Student: The target is the apicomplexan "ubiquitin fusion degradation protein UFD1 N-terminal subdomain 2 domain-containing protein", possibly just one domain of it.

Target sequence: MMQQLCLKEGDIVRVTSISLPKGTFVKLKPCSKDFMELSNHRTVLETALRNYATLTIGDNIVIHYLGKTYEIKIVDLKPAFACTIIETDVEVEFEEPFESKHNND

Starting minibinder: SNYGPARMVIVELAKGRELRAAVPTERDAERLIDAILRRGSFRSLHEVRRFLERYGRENGIPVNANIHPAQ

Backbone model:
């Protein structure tokens, strides 16, 4: 009951920070098959990941490449639900893309 | 070590959901937390996200922020 009696909507309940373990494995699900149709999709991904310090399950990786935008959902990650990838070798696996996504050109 | 310098800043407004913001260093996390506490309150987690993204741009901190169900 304490939190119900002391708080208004929009009040900060908790602010904290946690350390992140180094990632060892990530499973990615592209939002459409268009990304997997790129012959160099792994190289494109590797380049894009250099701009990320961390990965979190449920987040999307957004890639801008040759005038198009690709979104790739993080569907699994080891050893934790969020990991740092700074100067870390992370093994990447792709899952089947989401079906029939309508992309806005 | 199995841990790097990156931090996840976690902000919970009234129950149900939380914002998770990843930053490269402990110092960056301290700066975000200080900024959040100075502001004091927000209308929504989307407002928190926009605030932290702007703060990061203005201060050279790469902020990766997303909203998730609270654990």
């Amino acid at each position: 009951m304490m939190q119900q009696l002391c708080l208004k909507e929009g009040d900060i309940v908790r602010v904290t920070s946690i350390s992140l373990p180094k990632g060892t494995f990530v499973k990615l699900k592209p939002c459409s098959k268009d990304f997997m149709e790129l012959s160099n999709h792994r190289t494109v991904l590797e380049t894009a990941l250099r701009n990320y310090a961390t990965l979190t399950i449920g987040d999307n990786i957004v890639i801008h490449y040759l005038g198009k935008t690709y979104e790739i959902k993080i569907v699994d990650l080891k050893p934790a639900f969020a990991c740092t990838i700074i100067e870390t070798d992370v093994e990447v696996e792709f899952e089947e893309p989401f079906e029939s996504k309508h992309n806005n050109d | 070590s199995n841990y790097g310098p990156a931090r996840m800043v976690i902000v919970e407004l009234a129950k149900g959901r939380e914002l998770r913001a990843a930053v490269p260093t402990e110092r960056d996390a301290e700066r975000l937390i200080d900024a959040i506490l100075r502001r004091g309150s927000f209308r929504s987690l989307h407002e928190v996200r926009r605030f932290l993204e702007r703060y990061g741009r203005e201060n050279g901190i790469p902020v990766n922020a997303n909203i998730h169900p609270a654990q």

Tutor: The structures here are computed, and whether binding rises or falls is a prediction that no measurement has confirmed.

Student: What does P24F do? The binder's Pro24, in a loop, only grazes the target's Ala53 and Ile86.

Tutor: Predicted binding is much stronger. Phe24 packs against the target's Asn51, Tyr52, Ala53 and Ile86, probably covering a patch that proline cannot reach. The gain comes despite the binder's Arg7 losing hydrogen bonds to the target's Ser17 and Ser19. This becomes the running best.

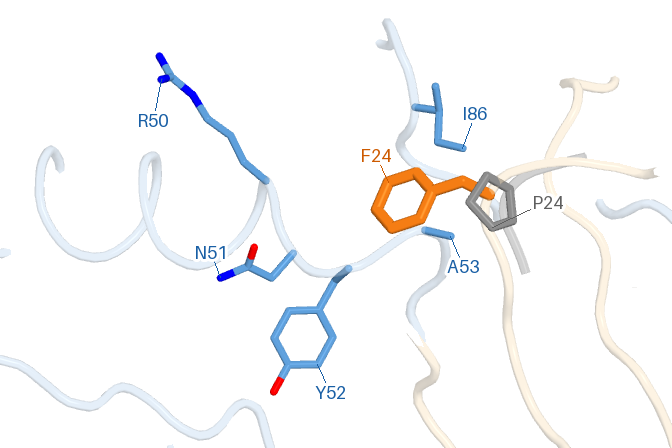
P24F beside the target's Asn51, Tyr52, Ala53 and Ile86, with the old side chain gray, the new one orange and target residues blue. Dashes in these pictures mark polar contacts in a single prediction; the text counts only contacts that most of the models share.

Student: And N2S+M8I+I10N? The binder's Asn2 makes a backbone hydrogen bond to the target's Lys22. In the first strand, Met8 and Ile10 bond likewise to the target's Ile18 and Thr16, and pack on Leu20 and Ile18 respectively.

Tutor: This candidate has far weaker predicted binding. Ser2 has no steady contact, Ile8 stays packed, and Asn10 keeps its backbone bond but leaves the side chain of the target's Ile18. Contacts from the binder's Val11 and Glu12 also go. A polar residue at 10 may suit this hydrophobic surface poorly, though the three effects cannot be separated.

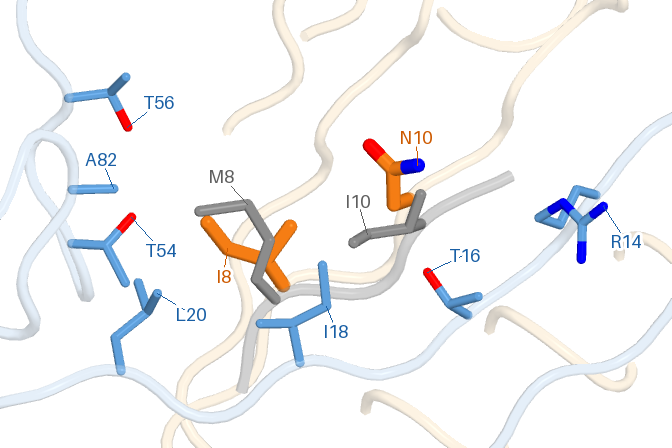
M8I and I10N near the target's Thr16, Ile18 and Leu20.

Student: What about F24L, where the binder's ring touches the target's Asn51, Tyr52, Ala53 and Ile86?

Tutor: Predicted binding weakens. Leu24 only brushes Ala53, which suggests that hydrophobicity is not enough without the ring's reach and flat face. Phe24 stays.

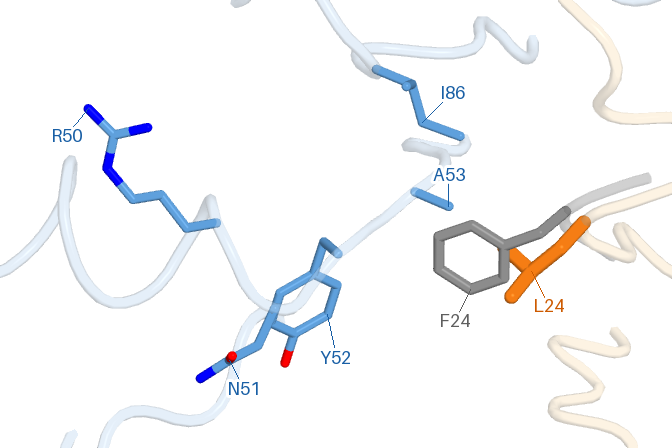
F24L with the target's Asn51, Tyr52, Ala53 and Ile86.

Student: How does E12P+L13M+F24P fare? The binder's Glu12 has backbone bonds to the target's Val13 and Arg14, plus a salt bridge to Arg14. Leu13 rests on the target's Ile12, and Phe24 on the patch around Tyr52.

Tutor: Much weaker binding is predicted. Pro12 merely packs on Arg14, Met13 has no steady partner, and Pro24 hardly reaches the target. Proline lacks a backbone NH and probably disrupts strand pairing at 12, but losing the ring could explain much of the drop.

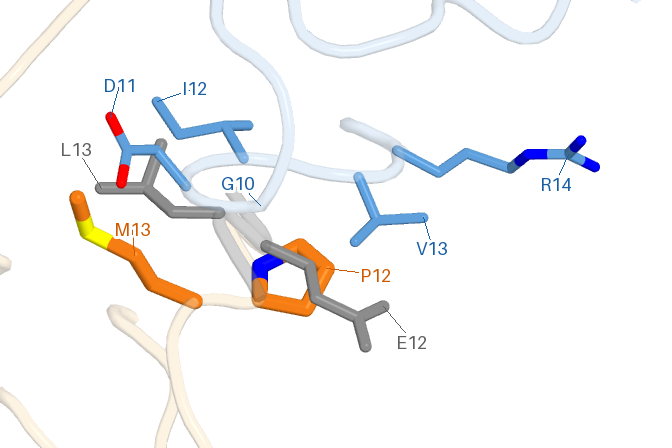
E12P and L13M near the target's Ile12, Val13 and Arg14.

Student: The binder's Tyr3 lies against the target's Ser19, Leu20 and Pro21. What happens with Y3T?

Tutor: Predicted binding falls steeply. The candidate cannot be placed on the target reliably, so its contacts are uncertain. Aromatic rings pack well against proline, and threonine may be too small to anchor this loop.

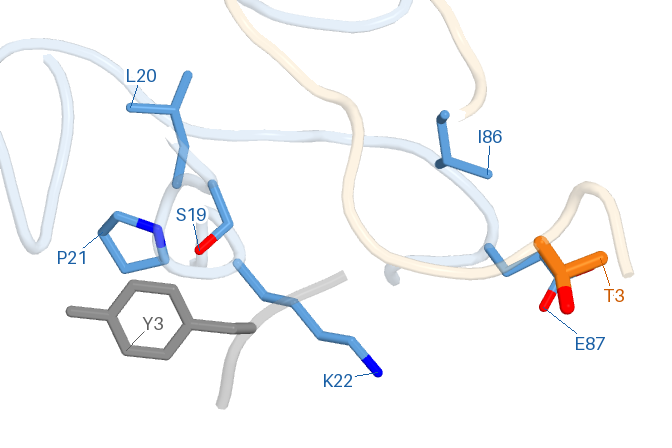
Y3T, laid onto the earlier pose, near the target's Ser19, Leu20 and Pro21.

Student: And L13M+F24P+H46D? The binder's Leu13 touches the target's Ile12, Phe24 covers the Tyr52 patch, and His46, in the second helix, has no steady contact.

Tutor: It comes out far weaker in predicted binding. Met13 packs on the target's Gly10, Asp11 and Ile12, Asp46 makes no lasting contact, and Pro24 just skims Ile86. Removing the ring is the likeliest cause, given what P24F does alone.

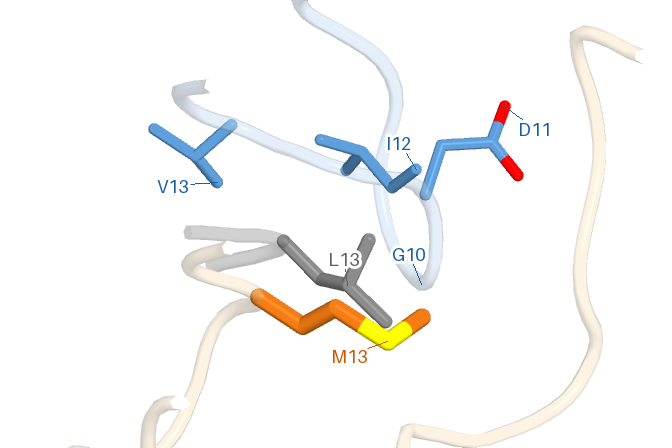
L13M beside the target's Gly10, Asp11 and Ile12.

Student: What of R7W+E12R+V23L? The binder's Arg7 packs on the target's Ser19, Glu12 pairs with Val13 and Arg14, and Val23 grazes Ala53.

Tutor: The prediction is for much weaker binding. The binder shifts, and its Met8 now bonds to the target's Thr16 instead of Ile18. Trp7 packs on Ser17, Leu23 makes only glancing contact, and Arg12 puts a positive charge near the target's Arg14. Repulsion and the slipped strand pairing may both contribute.

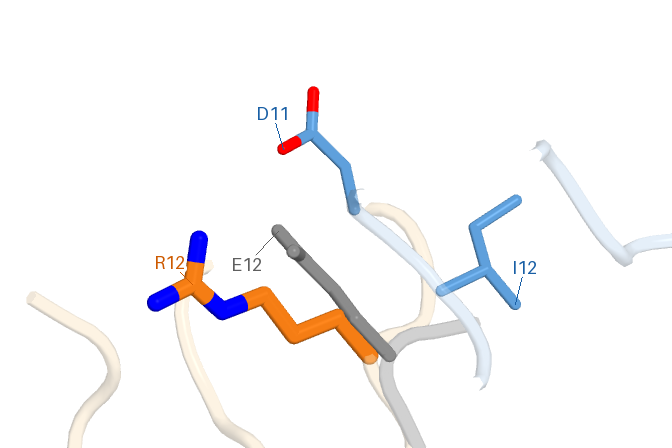
E12R near the target's Asp11 and Ile12, with the old binder laid onto the new pose.

Student: How about N2F+F24W+N66K? The binder's Asn2 bonds to the target's Lys22 backbone, Phe24 sits on the Tyr52 patch, and Asn66, in the third strand, hydrogen-bonds to the target's Asp59.

Tutor: Predicted binding drops sharply. In a shifted pose, Phe2 has no steady contact, Trp24 packs only on Ala53, and Lys66 scarcely meets Asp59 despite their opposite charges. The binder's Tyr3 loses its packing too. Tryptophan may be too bulky, but this candidate cannot show that separately.

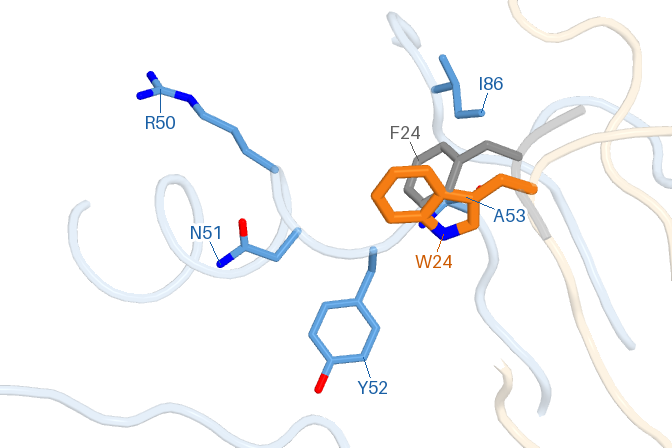
F24W with the target's Asn51, Tyr52, Ala53 and Ile86.

Student: In the second strand, the binder's Ala22 packs on the target's Thr54. What does A22V do?

Tutor: It makes predicted binding much weaker. Val22 still touches Thr54, but the binder's Phe24 loses the target's Asn51 and Tyr52, and its Asn64 loses Tyr52 as well. The branched side chain probably props apart surfaces that alanine lets close.

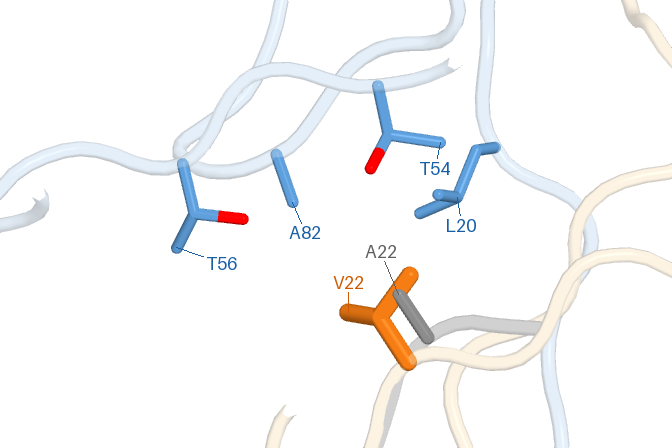
A22V near the target's Leu20, Thr54 and Thr56.

Student: And L13E+I33N+N64V? The binder's Leu13, Ile33 in the first helix, and Asn64 in the third strand pack on the target's Ile12, Val15 and Tyr52 respectively.

Tutor: Binding is predicted to be far weaker. All three new residues touch the target only lightly, and the binder's His68 loses its hydrogen bond to the target's Asp59. Polar side chains at 13 and 33 plausibly suit their hydrophobic partners badly, though no single substitution can be blamed.

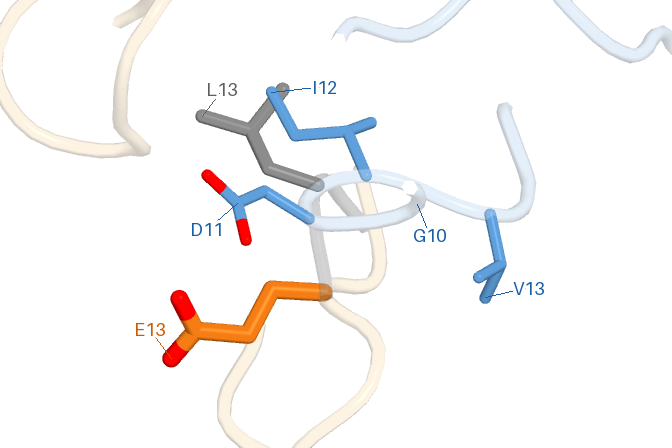
L13E near the target's Asp11, Ile12 and Val13.

Student: F24Y adds a hydroxyl to the binder's ring, which contacts the target's Asn51, Tyr52, Ala53 and Ile86. What follows?

Tutor: Weaker predicted binding. Tyr24 keeps Ala53 and Ile86 but loses the other two. The hydroxyl may stop the ring from settling as phenylalanine does.

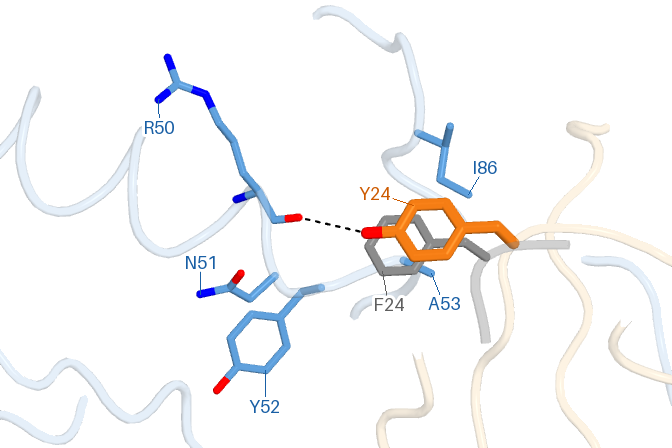
F24Y with the target's Asn51, Tyr52, Ala53 and Ile86.

Student: What about E12S? The binder's Glu12 has its salt bridge to the target's Arg14 and backbone bonds to Val13 and Arg14.

Tutor: Predicted binding is essentially unchanged. Ser12 keeps only the backbone bond to Arg14, so the salt bridge seems dispensable. That bond may matter more, as the proline and arginine candidates both lack it, although they carry other substitutions. The running best keeps Glu12.

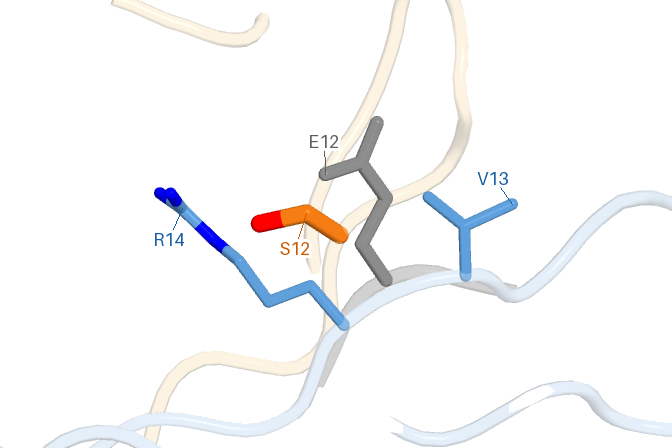
E12S beside the target's Val13 and Arg14.

Student: The binder's Glu47, in the second helix, has no steady target contact. What does E47D do?

Tutor: Predicted binding is stronger. Asp47 has no steady contact either, so the contacts do not explain the gain. The running best now carries P24F+E47D.

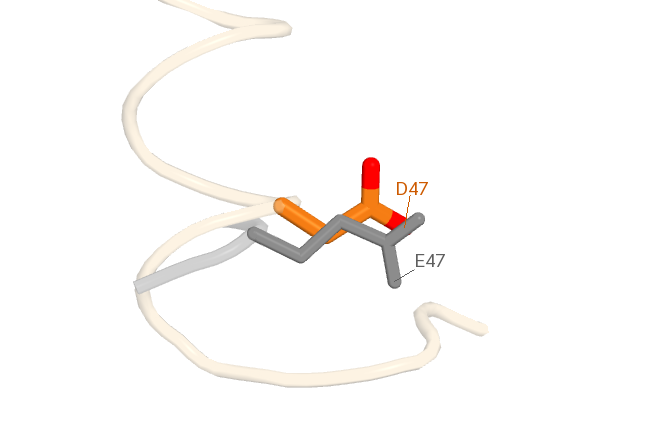
E47D, with no target residue close enough to be drawn.

Student: And E18Y? The binder's Glu18, in the second strand, forms a salt bridge with the target's Arg14.

Tutor: Here predicted binding is weaker. Tyr18 finds no steady partner, although the binder's Ile36 gains packing on the target's Ile12. Losing the charge pair is the likely cost, so this acid may matter more than the binder's Glu12.

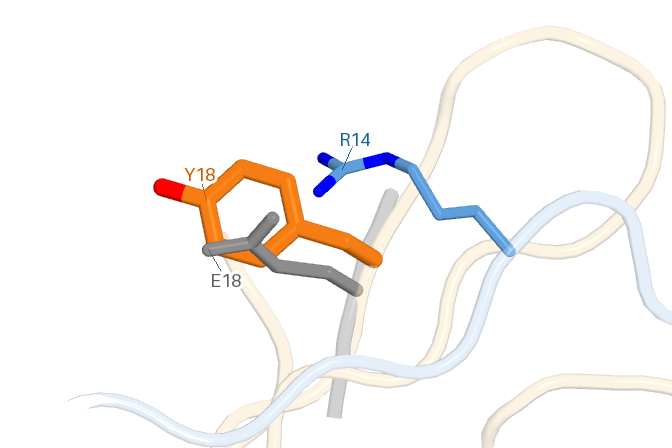
E18Y near the target's Arg14.

Student: How does R7N+K15P+A29S do? The binder's Arg7 packs on the target's Ser19, Lys15 sits in a loop without steady contact, and Ala29, in the first helix, grazes the target's Ser17.

Tutor: Stronger binding is predicted. Asn7 makes a backbone bond to the target's Ile18, while Pro15 and Ser29 add no contacts. The binder's Gly4 gains a backbone bond to the target's Leu20, and its Met8 and Leu37 gain packing on Thr54 and Val15 respectively. The strand may seat more snugly, but no one substitution can take the credit. All three join the running best.

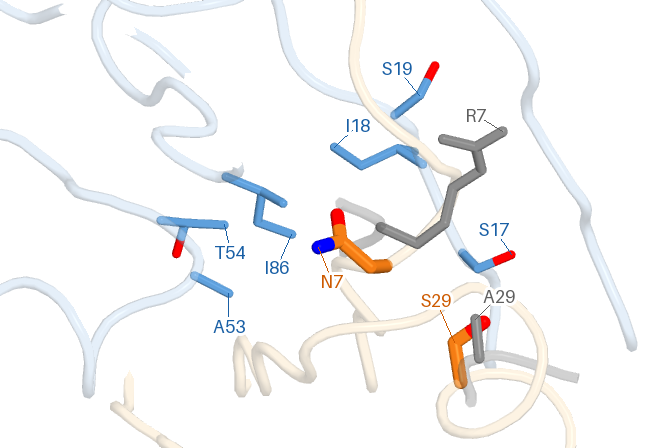
R7N and A29S near the target's Ser17, Ile18 and Ser19.

Student: What happens with E26K? The binder's Glu26, in the first helix, makes no steady contact.

Tutor: Predicted binding weakens greatly. Lys26 has no steady partner either, and the binder's Leu37 comes off the target's Val15. The charge reversal might disturb the helix, but the contacts say little about so large a drop.

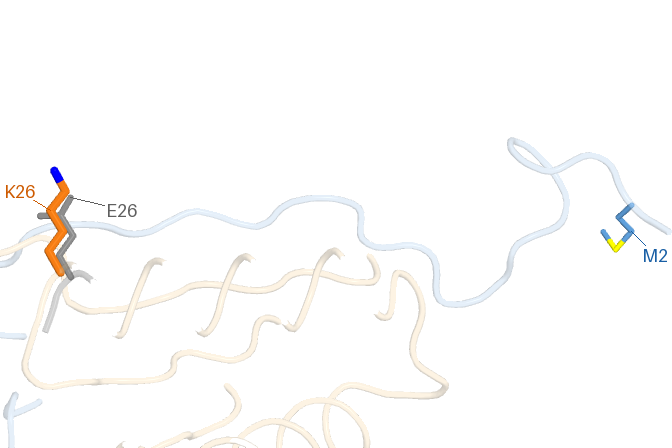
E26K near the target's Met2.

Student: And R20L? The binder's Arg20, in the second strand, only brushes the target's Ala82.

Tutor: Predicted binding is much weaker, and no trustworthy pose emerges. Arginine's length or charge may support the fold or the docking, but its faint contact leaves the cause open.

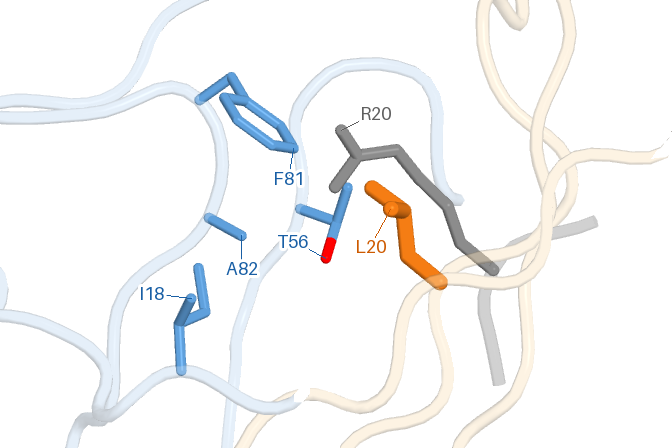
R20L near the target's Ile18, Thr56, Phe81 and Ala82.

Student: Which design is best overall, and what does this target want?

Tutor: The best carries R7N+K15P+P24F+A29S+E47D. Its predicted binding is much stronger than the starting design's, and its interface is modelled with confidence.

Final sequence: SNYGPANMVIVELAPGRELRAAVFTERDSERLIDAILRRGSFRSLHDVRRFLERYGRENGIPVNANIHPAQ

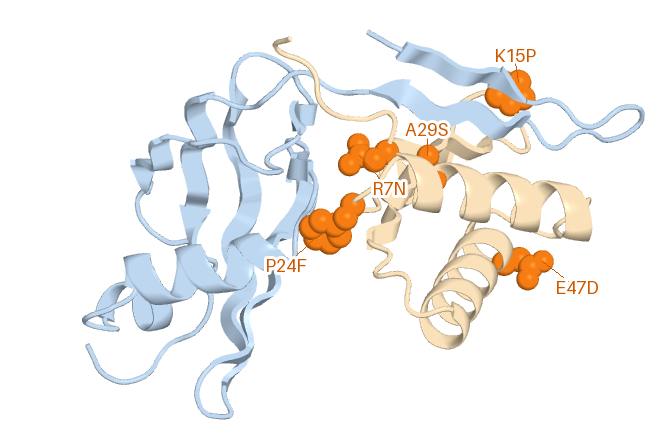
The final complex, with the target pale blue, the binder pale orange and side chains that differ from the start as orange spheres.

Tutor: The predictions favor a binder strand whose residues 7, 8, 10 and 12 pair through their backbones with the target's Ile18, Thr16 and Arg14. Around it, they favor phenylalanine at binder position 24 for the Asn51, Tyr52, Ala53 and Ile86 patch, tyrosine at 3 against Leu20 and Pro21, small alanine at 22 against Thr54, and an acid at 18 near Arg14.

With less direct evidence, they favor hydrophobic side chains at binder positions 8 and 10 over the target's Ile18, at 13 by Ile12 and Val13, and at 33, 36 and 37 over Val15, with Asn64 on Tyr52 and His68 bonding to Asp59. The binder's Arg20, Glu26 and Asp47 are also preferred, for unclear reasons.

They disfavor shrinking the binder's Tyr3, enlarging Ala22, or replacing Phe24, even with leucine or tyrosine. Binder position 12 tolerates serine, but proline or a positive charge there is probably best avoided.